# Side-chain requirements of a nanobody against an oyster tenascin-R-like protein

The target was a tenascin-R-like protein from oysters (Ostreidae), of which the sequence studied may represent one domain. Its modelled binding site centred on a short, aromatic-rich helix bordered by loops and strands.

Target sequence: MSCGGDNVLDPSVSQSVSQPVSQPVSLDNIRLLVMNGYTILRVELEDGSESAYAEYSSFSIADENDKYRIHVSGYAGTAGDSISITSRYNNNDAQFSTFDHDNDASSTTNNAATWRGAWWYRDGHTSNLNGEYGNNNHGQGINWYTFKGYTCSLSGARMMLRMP

Starting nanobody: QVQLVESGGGLVQPGGSLRLSCAASGFTFRIRLSNWYRQVPGQGLEWVTSIDSDDFILYADSVKGRFTVSRDNPKSTVSLQMNSLKPEDTGVYYCMALLKDDSSKRHWGQGTQVTVSS

Predicted structure:
């Protein structure tokens, strides 16, 4: 069985980094939640009958003036840490990019266009939760590197915030 | 079917070293991703490191600079060299593999005990 293929029942699953899959919300709404004390980030991932999670005890994003730059720390969970790890491809401390607003750290690559998503790209990625549903090409799907690698587009992903 | 067996655990003093091995049936080109996890007594499963078929590697911050993961394709093994061990590294270490031909299911080994104690 290939990743992402067994559970496709027709609906597109495209997830905003700011909301659960079924309830997308803008980055401004996430900023407001953080300012009101919702600073624990939980990421829940599904692929068929398998699931995993990552939880970060400290989460924030900047406002529009700094292009919603993400900060996470305090990882725990079963999915592995695919945001806050020090590496050249990490998403932590990066500004948010879309295909038409390239805020990544690459002078030669529009990462949002390359990875078919909208996310906190620096140069490459280790997570791509707004990637293209059902796309198992390297890095273009809904990916969480430490869970299922770059060639398995996940069947579900949710980002949730809560108060300490 | 892929069978994963961990080995190399044991008792070691703080500052010591151990080398864990995860032996997989079949060829290593069949492994898309391999992870090491550890189960610390009284806590949940903790991710330690990942290595994929292109040798892209990530480490948990708590082990970076002390642990080195590697893959040996001819021997169908993944290894974890653990240096400068600390009491907080104590736990059962599990390897996990995601196969190229069936990336929908993660395969797990049975675990090997590592105890760091003076």
């Amino acid at each position: 069985m290939s990743c992402g293929g067994d559970n496709v029942l027709d609906p597109s699953v495209s997830q905003s980094v700011s909301q659960p899959v079924s309830q997308p919300v803008s980055l401004d709404n996430i900023r407001l939640l953080v300012m009101n004390g919702y600073t624990i980030l939980r990421v829940e991932l599904e692929d068929g009958s398998e699931s995993a999670y990552a939880e970060y005890s400290s989460f924030s994003i900047a406002d529009e003036n700094d292009k919603y730059r993400i900060h996470v720390s305090g990882y725990a969970g079963t999915a592995g840490d695919s945001i806050s790890i020090t590496s050249r491809y990490n998403n932590n401390d990066a500004q948010f990019s879309t295909f038409d607003h390239d805020n990544d750290a690459s002078s030669t690559t529009n990462n949002a266009a390359t990875w078919r998503g909208a996310w906190w790209y620096r140069d490459g990625h280790t997570s791509n939760l707004n990637g293209e549903y059902g796309n198992n090409n390297h890095g273009q799907g809904i990916n969480w590197y430490t869970f299922k690698g770059y060639t398995c587009s996940l069947s579900g992903a949710r980002m949730m915030l809560r108060m300490p | 079917q892929v069978q994963l067996v961990e080995s190399g655990g044991g008792l070691v003093q703080p500052g010591g070293s151990l080398r864990l091995s995860c032996a997989a049936s079949g060829f290593t080109f069949r492994i898309r991703l391999s992870n090491w996890y550890r189960q610390v007594p009284g806590q949940g499963l903790e991710w330690v490191t990942s290595i994929d078929s292109d040798d892209f590697i990530l480490y948990a911050d708590s082990v970076k600079g002390r642990f080195t993961v590697s893959r040996d394709n001819p021997k169908s093994t993944v290894s974890l060299q653990m240096n400068s061990l600390k009491p907080e590294d104590t736990g059962v270490y599990y390897c996990m593999a995601l196969l190229k031909d069936d990336s929908s299911k993660r395969h797990w080994g049975q675990g090997t005990q590592v105890t760091v104690s003076s």

Every structure and binding outcome described here was computed, and none was measured. Residues are numbered sequentially along each chain, without an antibody numbering scheme.

In the starting model, binder Leu33, Ser50, Asp52, Phe56 and Leu58 surrounded Tyr145 of the target helix, while binder Leu33, Leu98 and Arg106 lay against target Lys148. Mutations were made in the nanobody's complementarity-determining regions (CDRs), and each variant was built on and compared with the best design so far, termed the current lead.

## Leu33Glu/Ser50Gly/Ser103Arg

What Leu33Glu/Ser50Gly/Ser103Arg did was sharply reduce predicted binding. Binder Leu33 had rested on target Tyr145 and Lys148, and Ser50 on the same tyrosine, whereas Ser103 only grazed the target's N-terminus. The variant could not be placed reliably. Burying a carboxylate in place of leucine may have been costly, although no mutation was tested separately.

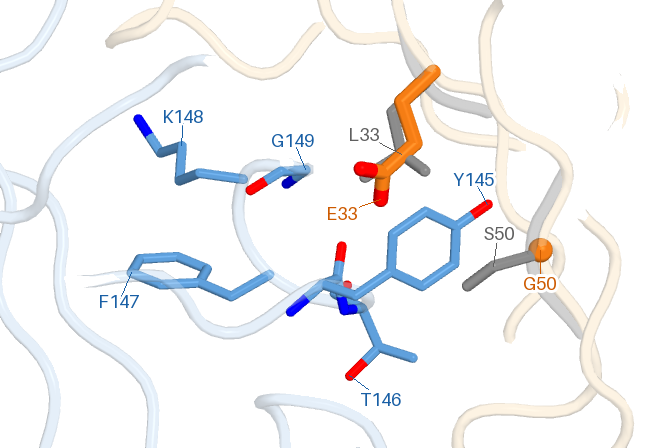
Leu33Glu/Ser50Gly overlaid on the earlier pose near target Tyr145 and Lys148, with old side chains in gray, new ones in orange and target residues in blue. Dashes in these pictures mark polar contacts in a single prediction; only those that persist from model to model count as bonds in the text.

## Leu98Pro

When binding was modelled for Leu98Pro, the variant bound far less strongly than the current lead. Leu98, in CDR3, had lain against target Lys148, and no dependable complex emerged without it. Proline reaches less far and restricts the backbone, so it could have both removed this contact and distorted the loop.

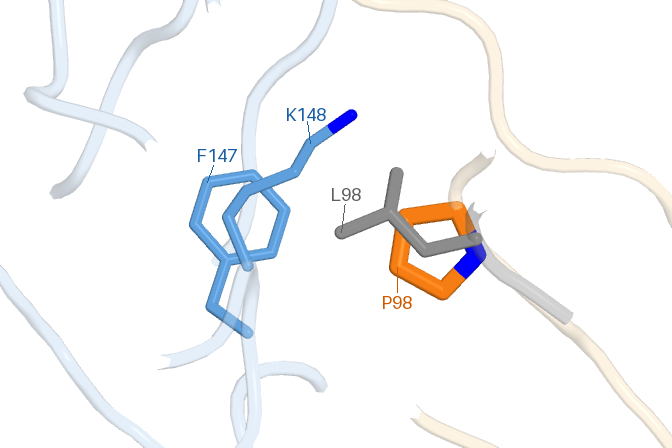
Leu98Pro beside target Phe147 and Lys148.

## Phe56Leu/Asp101Phe/Ser103Trp

Set against Phe56Leu/Asp101Phe/Ser103Trp, the current lead was by far the better predicted binder. Phe56, in CDR2, had nestled among target Tyr89, Thr126, Tyr145 and Tyr150, while binder Asp101 and Ser103 merely brushed the target's N-terminus. The variant's placement was uncertain. Leucine may have fitted the tyrosine cluster poorly, or the two new aromatic groups may have disturbed CDR3.

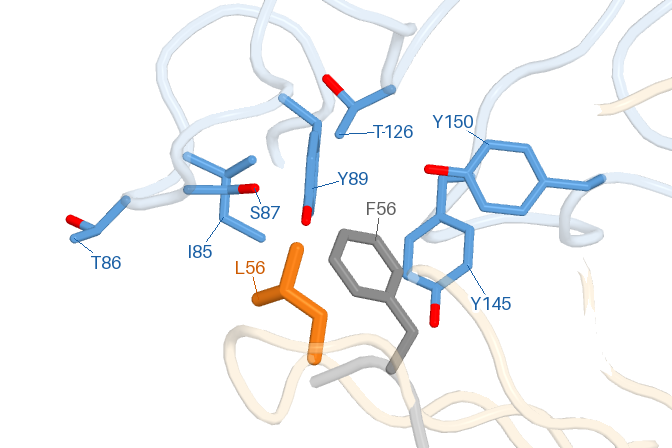
Phe56Leu with target Tyr89, Thr126, Tyr145 and Tyr150.

## Asp52Tyr/Leu58Val/Asp101Ser

The effect of Asp52Tyr/Leu58Val/Asp101Ser was a large fall in predicted binding. Binder Asp52 and Leu58 had both touched target Tyr145, with Asp52 adding a backbone hydrogen bond and Leu58 reaching target Ile85. No credible arrangement replaced these contacts. Enlarging one neighbour of the tyrosine while shortening another plausibly spoiled the fit.

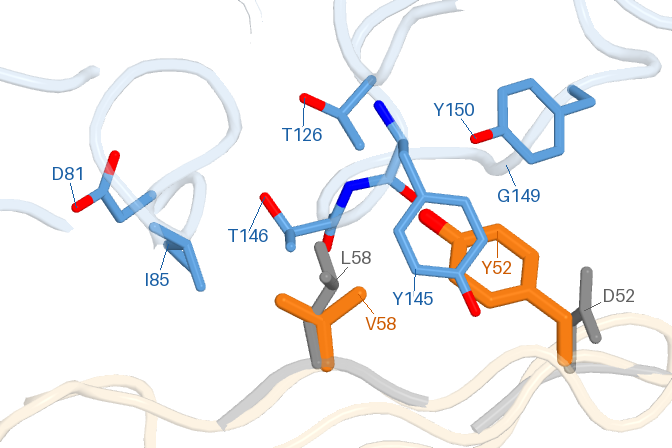
Asp52Tyr/Leu58Val overlaid on the earlier pose, with target Ile85, Tyr145 and Thr146.

## Arg32Tyr/Ser50His/Phe56Asp

On assessment, Arg32Tyr/Ser50His/Phe56Asp was predicted to bind much more weakly than the current lead. Binder Arg32 had hydrogen-bonded to target Thr151, and binder Ser50 and Phe56 had flanked target Tyr145. The variant had no well-defined binding mode. A charged aspartate among aromatic rings was one likely liability, and the added bulk of histidine another.

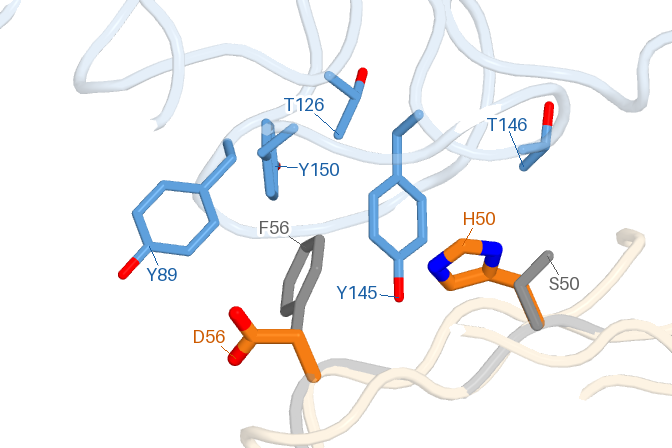
Ser50His/Phe56Asp overlaid on the earlier pose, with target Tyr89, Tyr145 and Tyr150.

## Leu33Phe/Tyr59Val/Leu98Ile

Introducing Leu33Phe/Tyr59Val/Leu98Ile left the current lead as much the stronger predicted binder. Both leucines had contacted target Lys148, whereas binder Tyr59 scarcely reached target Ile85. Although all three replacements were hydrophobic, the complex could not be modelled with confidence. Side-chain shape may therefore have mattered around the lysine, though the mutations' separate contributions remained unknown.

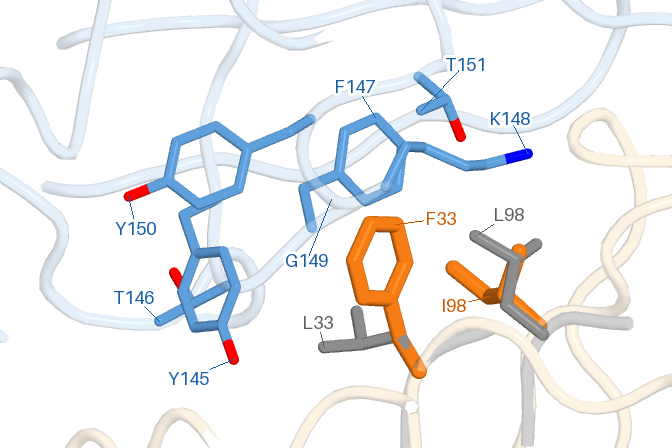
Leu33Phe/Leu98Ile overlaid on the earlier pose, with target Tyr145, Phe147 and Lys148.

## Asp52Glu/Arg106Thr

What Asp52Glu/Arg106Thr did was greatly weaken predicted binding. Arg106, in CDR3, had formed a salt bridge with target Glu50 and lain along target Phe147 and Lys148, while binder Asp52 had engaged target Tyr145. No trustworthy complex was obtained. Either the loss of arginine or the extra methylene of glutamate could have been responsible.

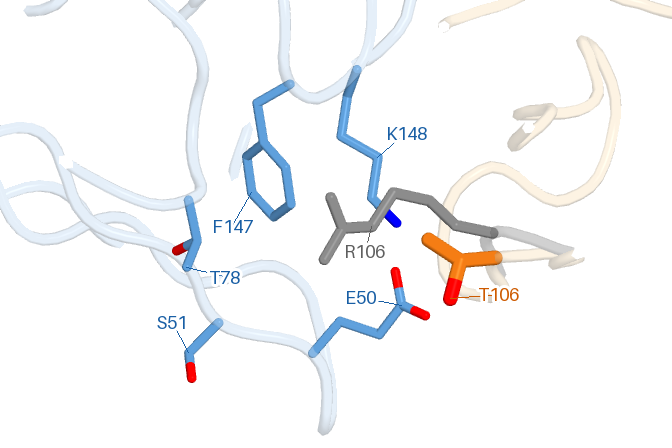
Arg106Thr overlaid on the earlier pose, with target Glu50, Phe147 and Lys148.

## Arg106Ile

When binding was computed for Arg106Ile, the variant bound about as strongly as the current lead, and it was not adopted. Isoleucine lost the salt bridge and the contact with target Phe147, but retained the backbone hydrogen bond to target Glu50 and the packing against Glu50 and Lys148. The charge thus appeared dispensable. This cast suspicion on Asp52Glu in the preceding variant, although threonine need not behave like isoleucine.

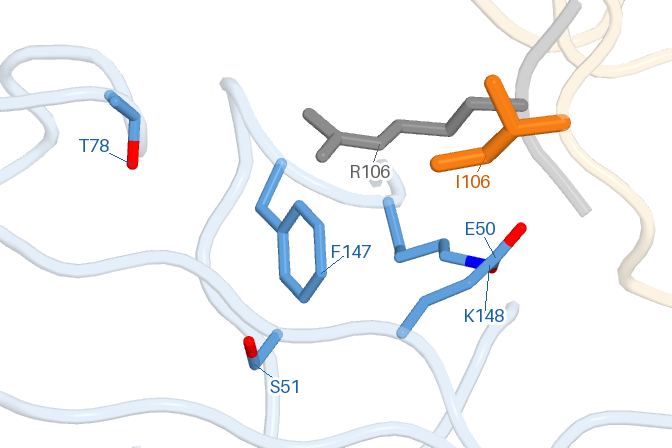
Arg106Ile beside target Glu50, Phe147 and Lys148.

## Asp54Ser

With Asp54Ser, the current lead was outperformed in predicted binding, and the mutation was carried forward. Asp54, in CDR2, had only skimmed target His138, and serine made no persistent target contact. The contacts did not explain the gain, although removing a charge at the interface rim may have helped.

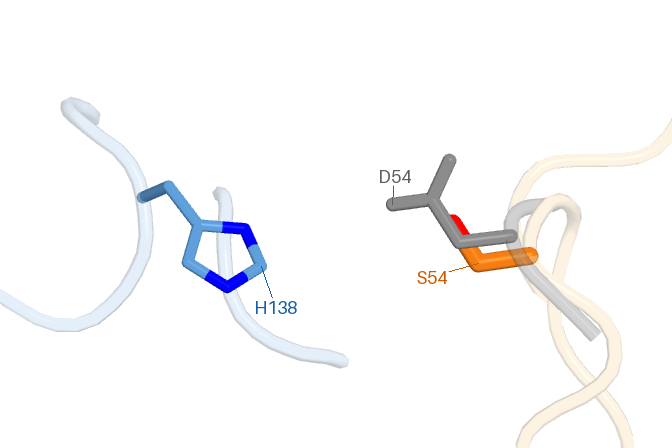
Asp54Ser with target His138.

## Arg30Asn/Lys100Glu

The effect of Arg30Asn/Lys100Glu was to boost predicted binding, and both mutations joined the current lead. Neither position 30 in CDR1 nor position 100 in CDR3 contacted the target consistently, before or after. The pair made the nanobody more negative, so an influence through overall charge or loop conformation was possible but unproven.

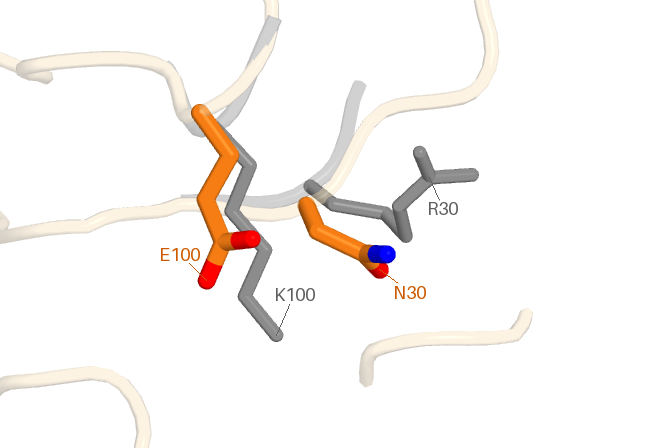
Arg30Asn/Lys100Glu, with no target residue near enough to be drawn.

## Ile51Leu/Tyr59Gln/Ser104Gly

On assessment, Ile51Leu/Tyr59Gln/Ser104Gly was predicted to bind more strongly than the current lead, which it replaced. Binder positions 51 and 59 remained in marginal contact with target Tyr145 and Ile85, respectively. Binder Ser104 had by this stage rested on target Gly4, whereas glycine made a backbone hydrogen bond to target Lys148, as serine had in the starting model.

Elsewhere, binder Ser50 regained contact with target Tyr145, and binder Arg32 lost its hydrogen bond to target Thr151. Glycine's flexibility may have let CDR3 settle against the helix, but no single mutation could be credited.

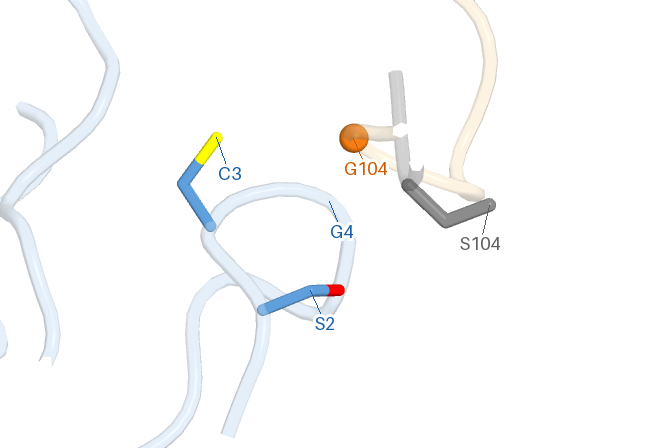
Ser104Gly with target Ser2, Cys3 and Gly4.

## Asn35Gln/Phe56Ile/Ser103Asp

Against Asn35Gln/Phe56Ile/Ser103Asp, the current lead remained the better predicted binder by a wide margin. Binder Asn35 had hydrogen-bonded to the backbone of target Thr146, Phe56 had occupied the tyrosine cluster, and Ser103 had acquired a backbone hydrogen bond to target Ser2. The variant found no convincing orientation. Glutamine may have been too long for the first bond, and isoleucine lacked the flat ring suited to aromatic packing.

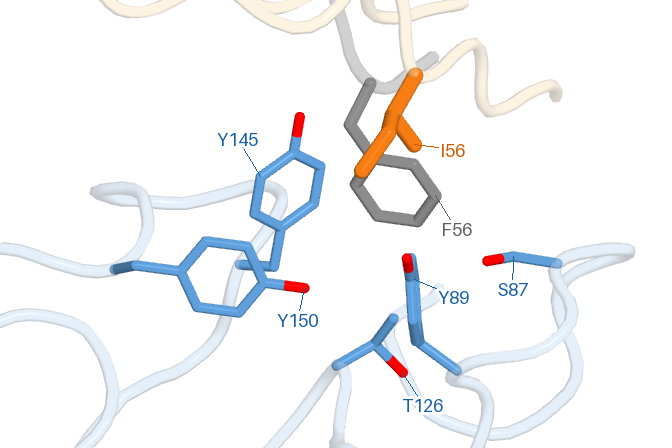
Phe56Ile with target Ser87, Tyr89, Thr126, Tyr145 and Tyr150.

## Leu98Arg/Arg106Lys

What Leu98Arg/Arg106Lys did was lower predicted binding steeply. Binder Arg98 kept the packing against target Lys148 and gained both a salt bridge to target Glu50 and a hydrogen bond to the backbone of target Phe147. However, it also brought a positive charge close to that lysine.

Binder Lys106 retained only a slight contact with target Glu50, and binder Gly104 lost its hydrogen bond to target Lys148. Repulsion and these losses apparently outweighed the new polar interactions.

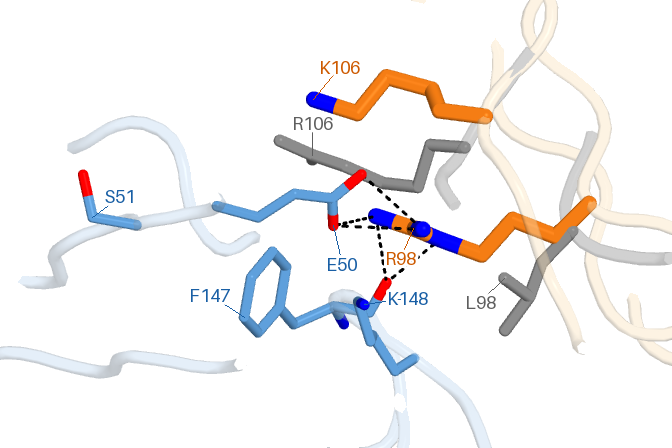
Leu98Arg/Arg106Lys with target Glu50, Phe147 and Lys148.

## Asp52Gly/Leu98Lys/Ser103Asp

When modelled, Asp52Gly/Leu98Lys/Ser103Asp bound far less strongly than the current lead. The original residues had contacted target Tyr145, Lys148 and Ser2, respectively, and the variant could not be positioned reliably. Glycine removed a side chain beside the tyrosine, while the new lysine may have been repelled by target Lys148.

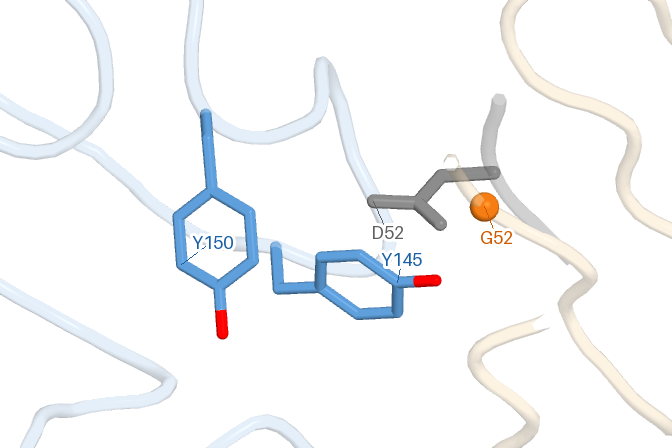
Asp52Gly overlaid on the earlier pose, with target Tyr145 and Tyr150.

## Arg32Asp/Leu98Asp

Introducing Arg32Asp/Leu98Asp left the current lead far ahead in predicted binding. Binder Arg32 had retained only glancing contacts, including target Thr151, whereas Leu98 still lay against target Lys148. Aspartate might have been expected to pair with that lysine, yet no dependable complex resulted. Position 98 perhaps needed to meet the lysine's hydrocarbon stem, although the charge reversal at position 32 could also have contributed.

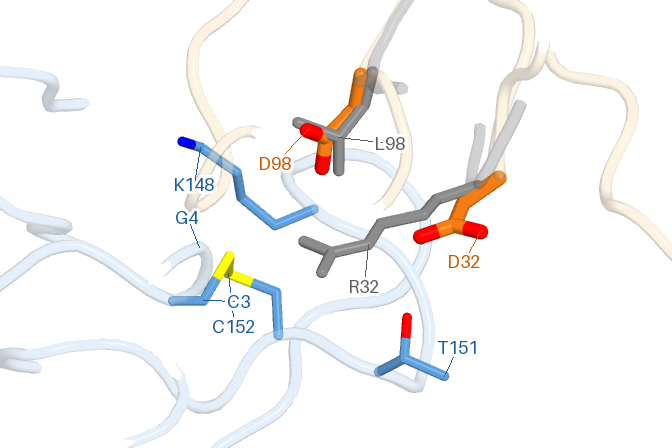
Arg32Asp/Leu98Asp overlaid on the earlier pose, with target Cys3, Lys148 and Thr151.

## Asp52Phe/Gly104Leu

The effect of Asp52Phe/Gly104Leu was a severe loss of predicted binding. Binder Asp52 and Gly104 had made backbone hydrogen bonds to target Tyr145 and Lys148, respectively. The variant's contacts could not be established, but bulky side chains may have prevented the close approach that these bonds required.

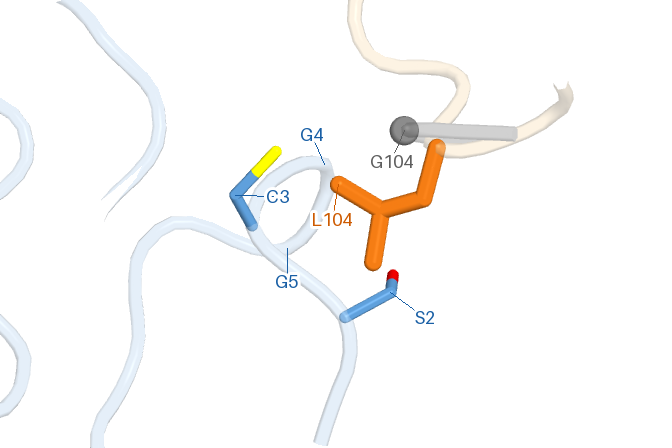
Gly104Leu overlaid on the earlier pose, with target Ser2, Cys3, Gly4 and Gly5.

## Arg30Asn/Ile51Leu/Asp54Ser/Tyr59Gln/Lys100Glu/Ser104Gly

The best design carried these six mutations. It was predicted to bind far more strongly than the starting nanobody, through a confidently modelled interface.

Final sequence: QVQLVESGGGLVQPGGSLRLSCAASGFTFNIRLSNWYRQVPGQGLEWVTSLDSSDFILQADSVKGRFTVSRDNPKSTVSLQMNSLKPEDTGVYYCMALLEDDSGKRHWGQGTQVTVSS

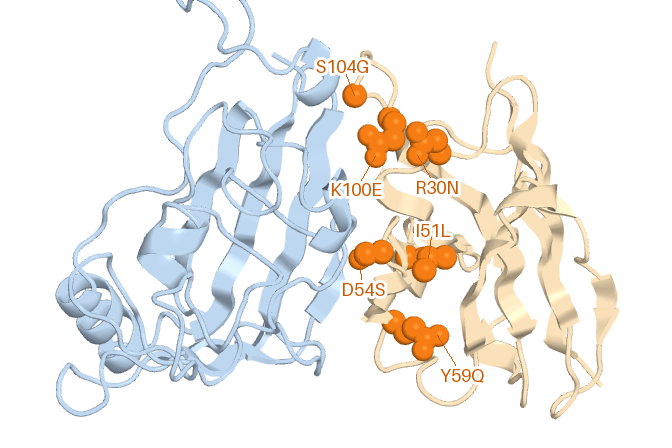
The whole final complex, with the target in pale blue, the binder in pale orange and side chains that differ from the start as orange spheres.

The predictions favored preserving a close fit around target Tyr145 and Lys148. The tyrosine was enclosed by the binder's aromatic Phe56, aliphatic Leu33 and Leu58, and compact Ser50 and Asp52. Nearby, binder Asn35 hydrogen-bonded to the backbone of target Thr146, and framework Trp47, which was never mutated, covered target Gly80, Asp81, Ile85 and Thr146.

Around the lysine, the models favored leucine at binder position 98 and accepted either arginine or isoleucine at 106. Binder Gly104 supplied a backbone hydrogen bond there, while binder Asp102 and Ser103 made others to target Gly5 and Ser2.

The predictions argued against proline or charge at binder position 98, loss of the ring at 56, resizing of residue 52 and bulk at 104, although only the proline was tested alone. Predicted gains came from variants that kept the core side chains and altered the periphery.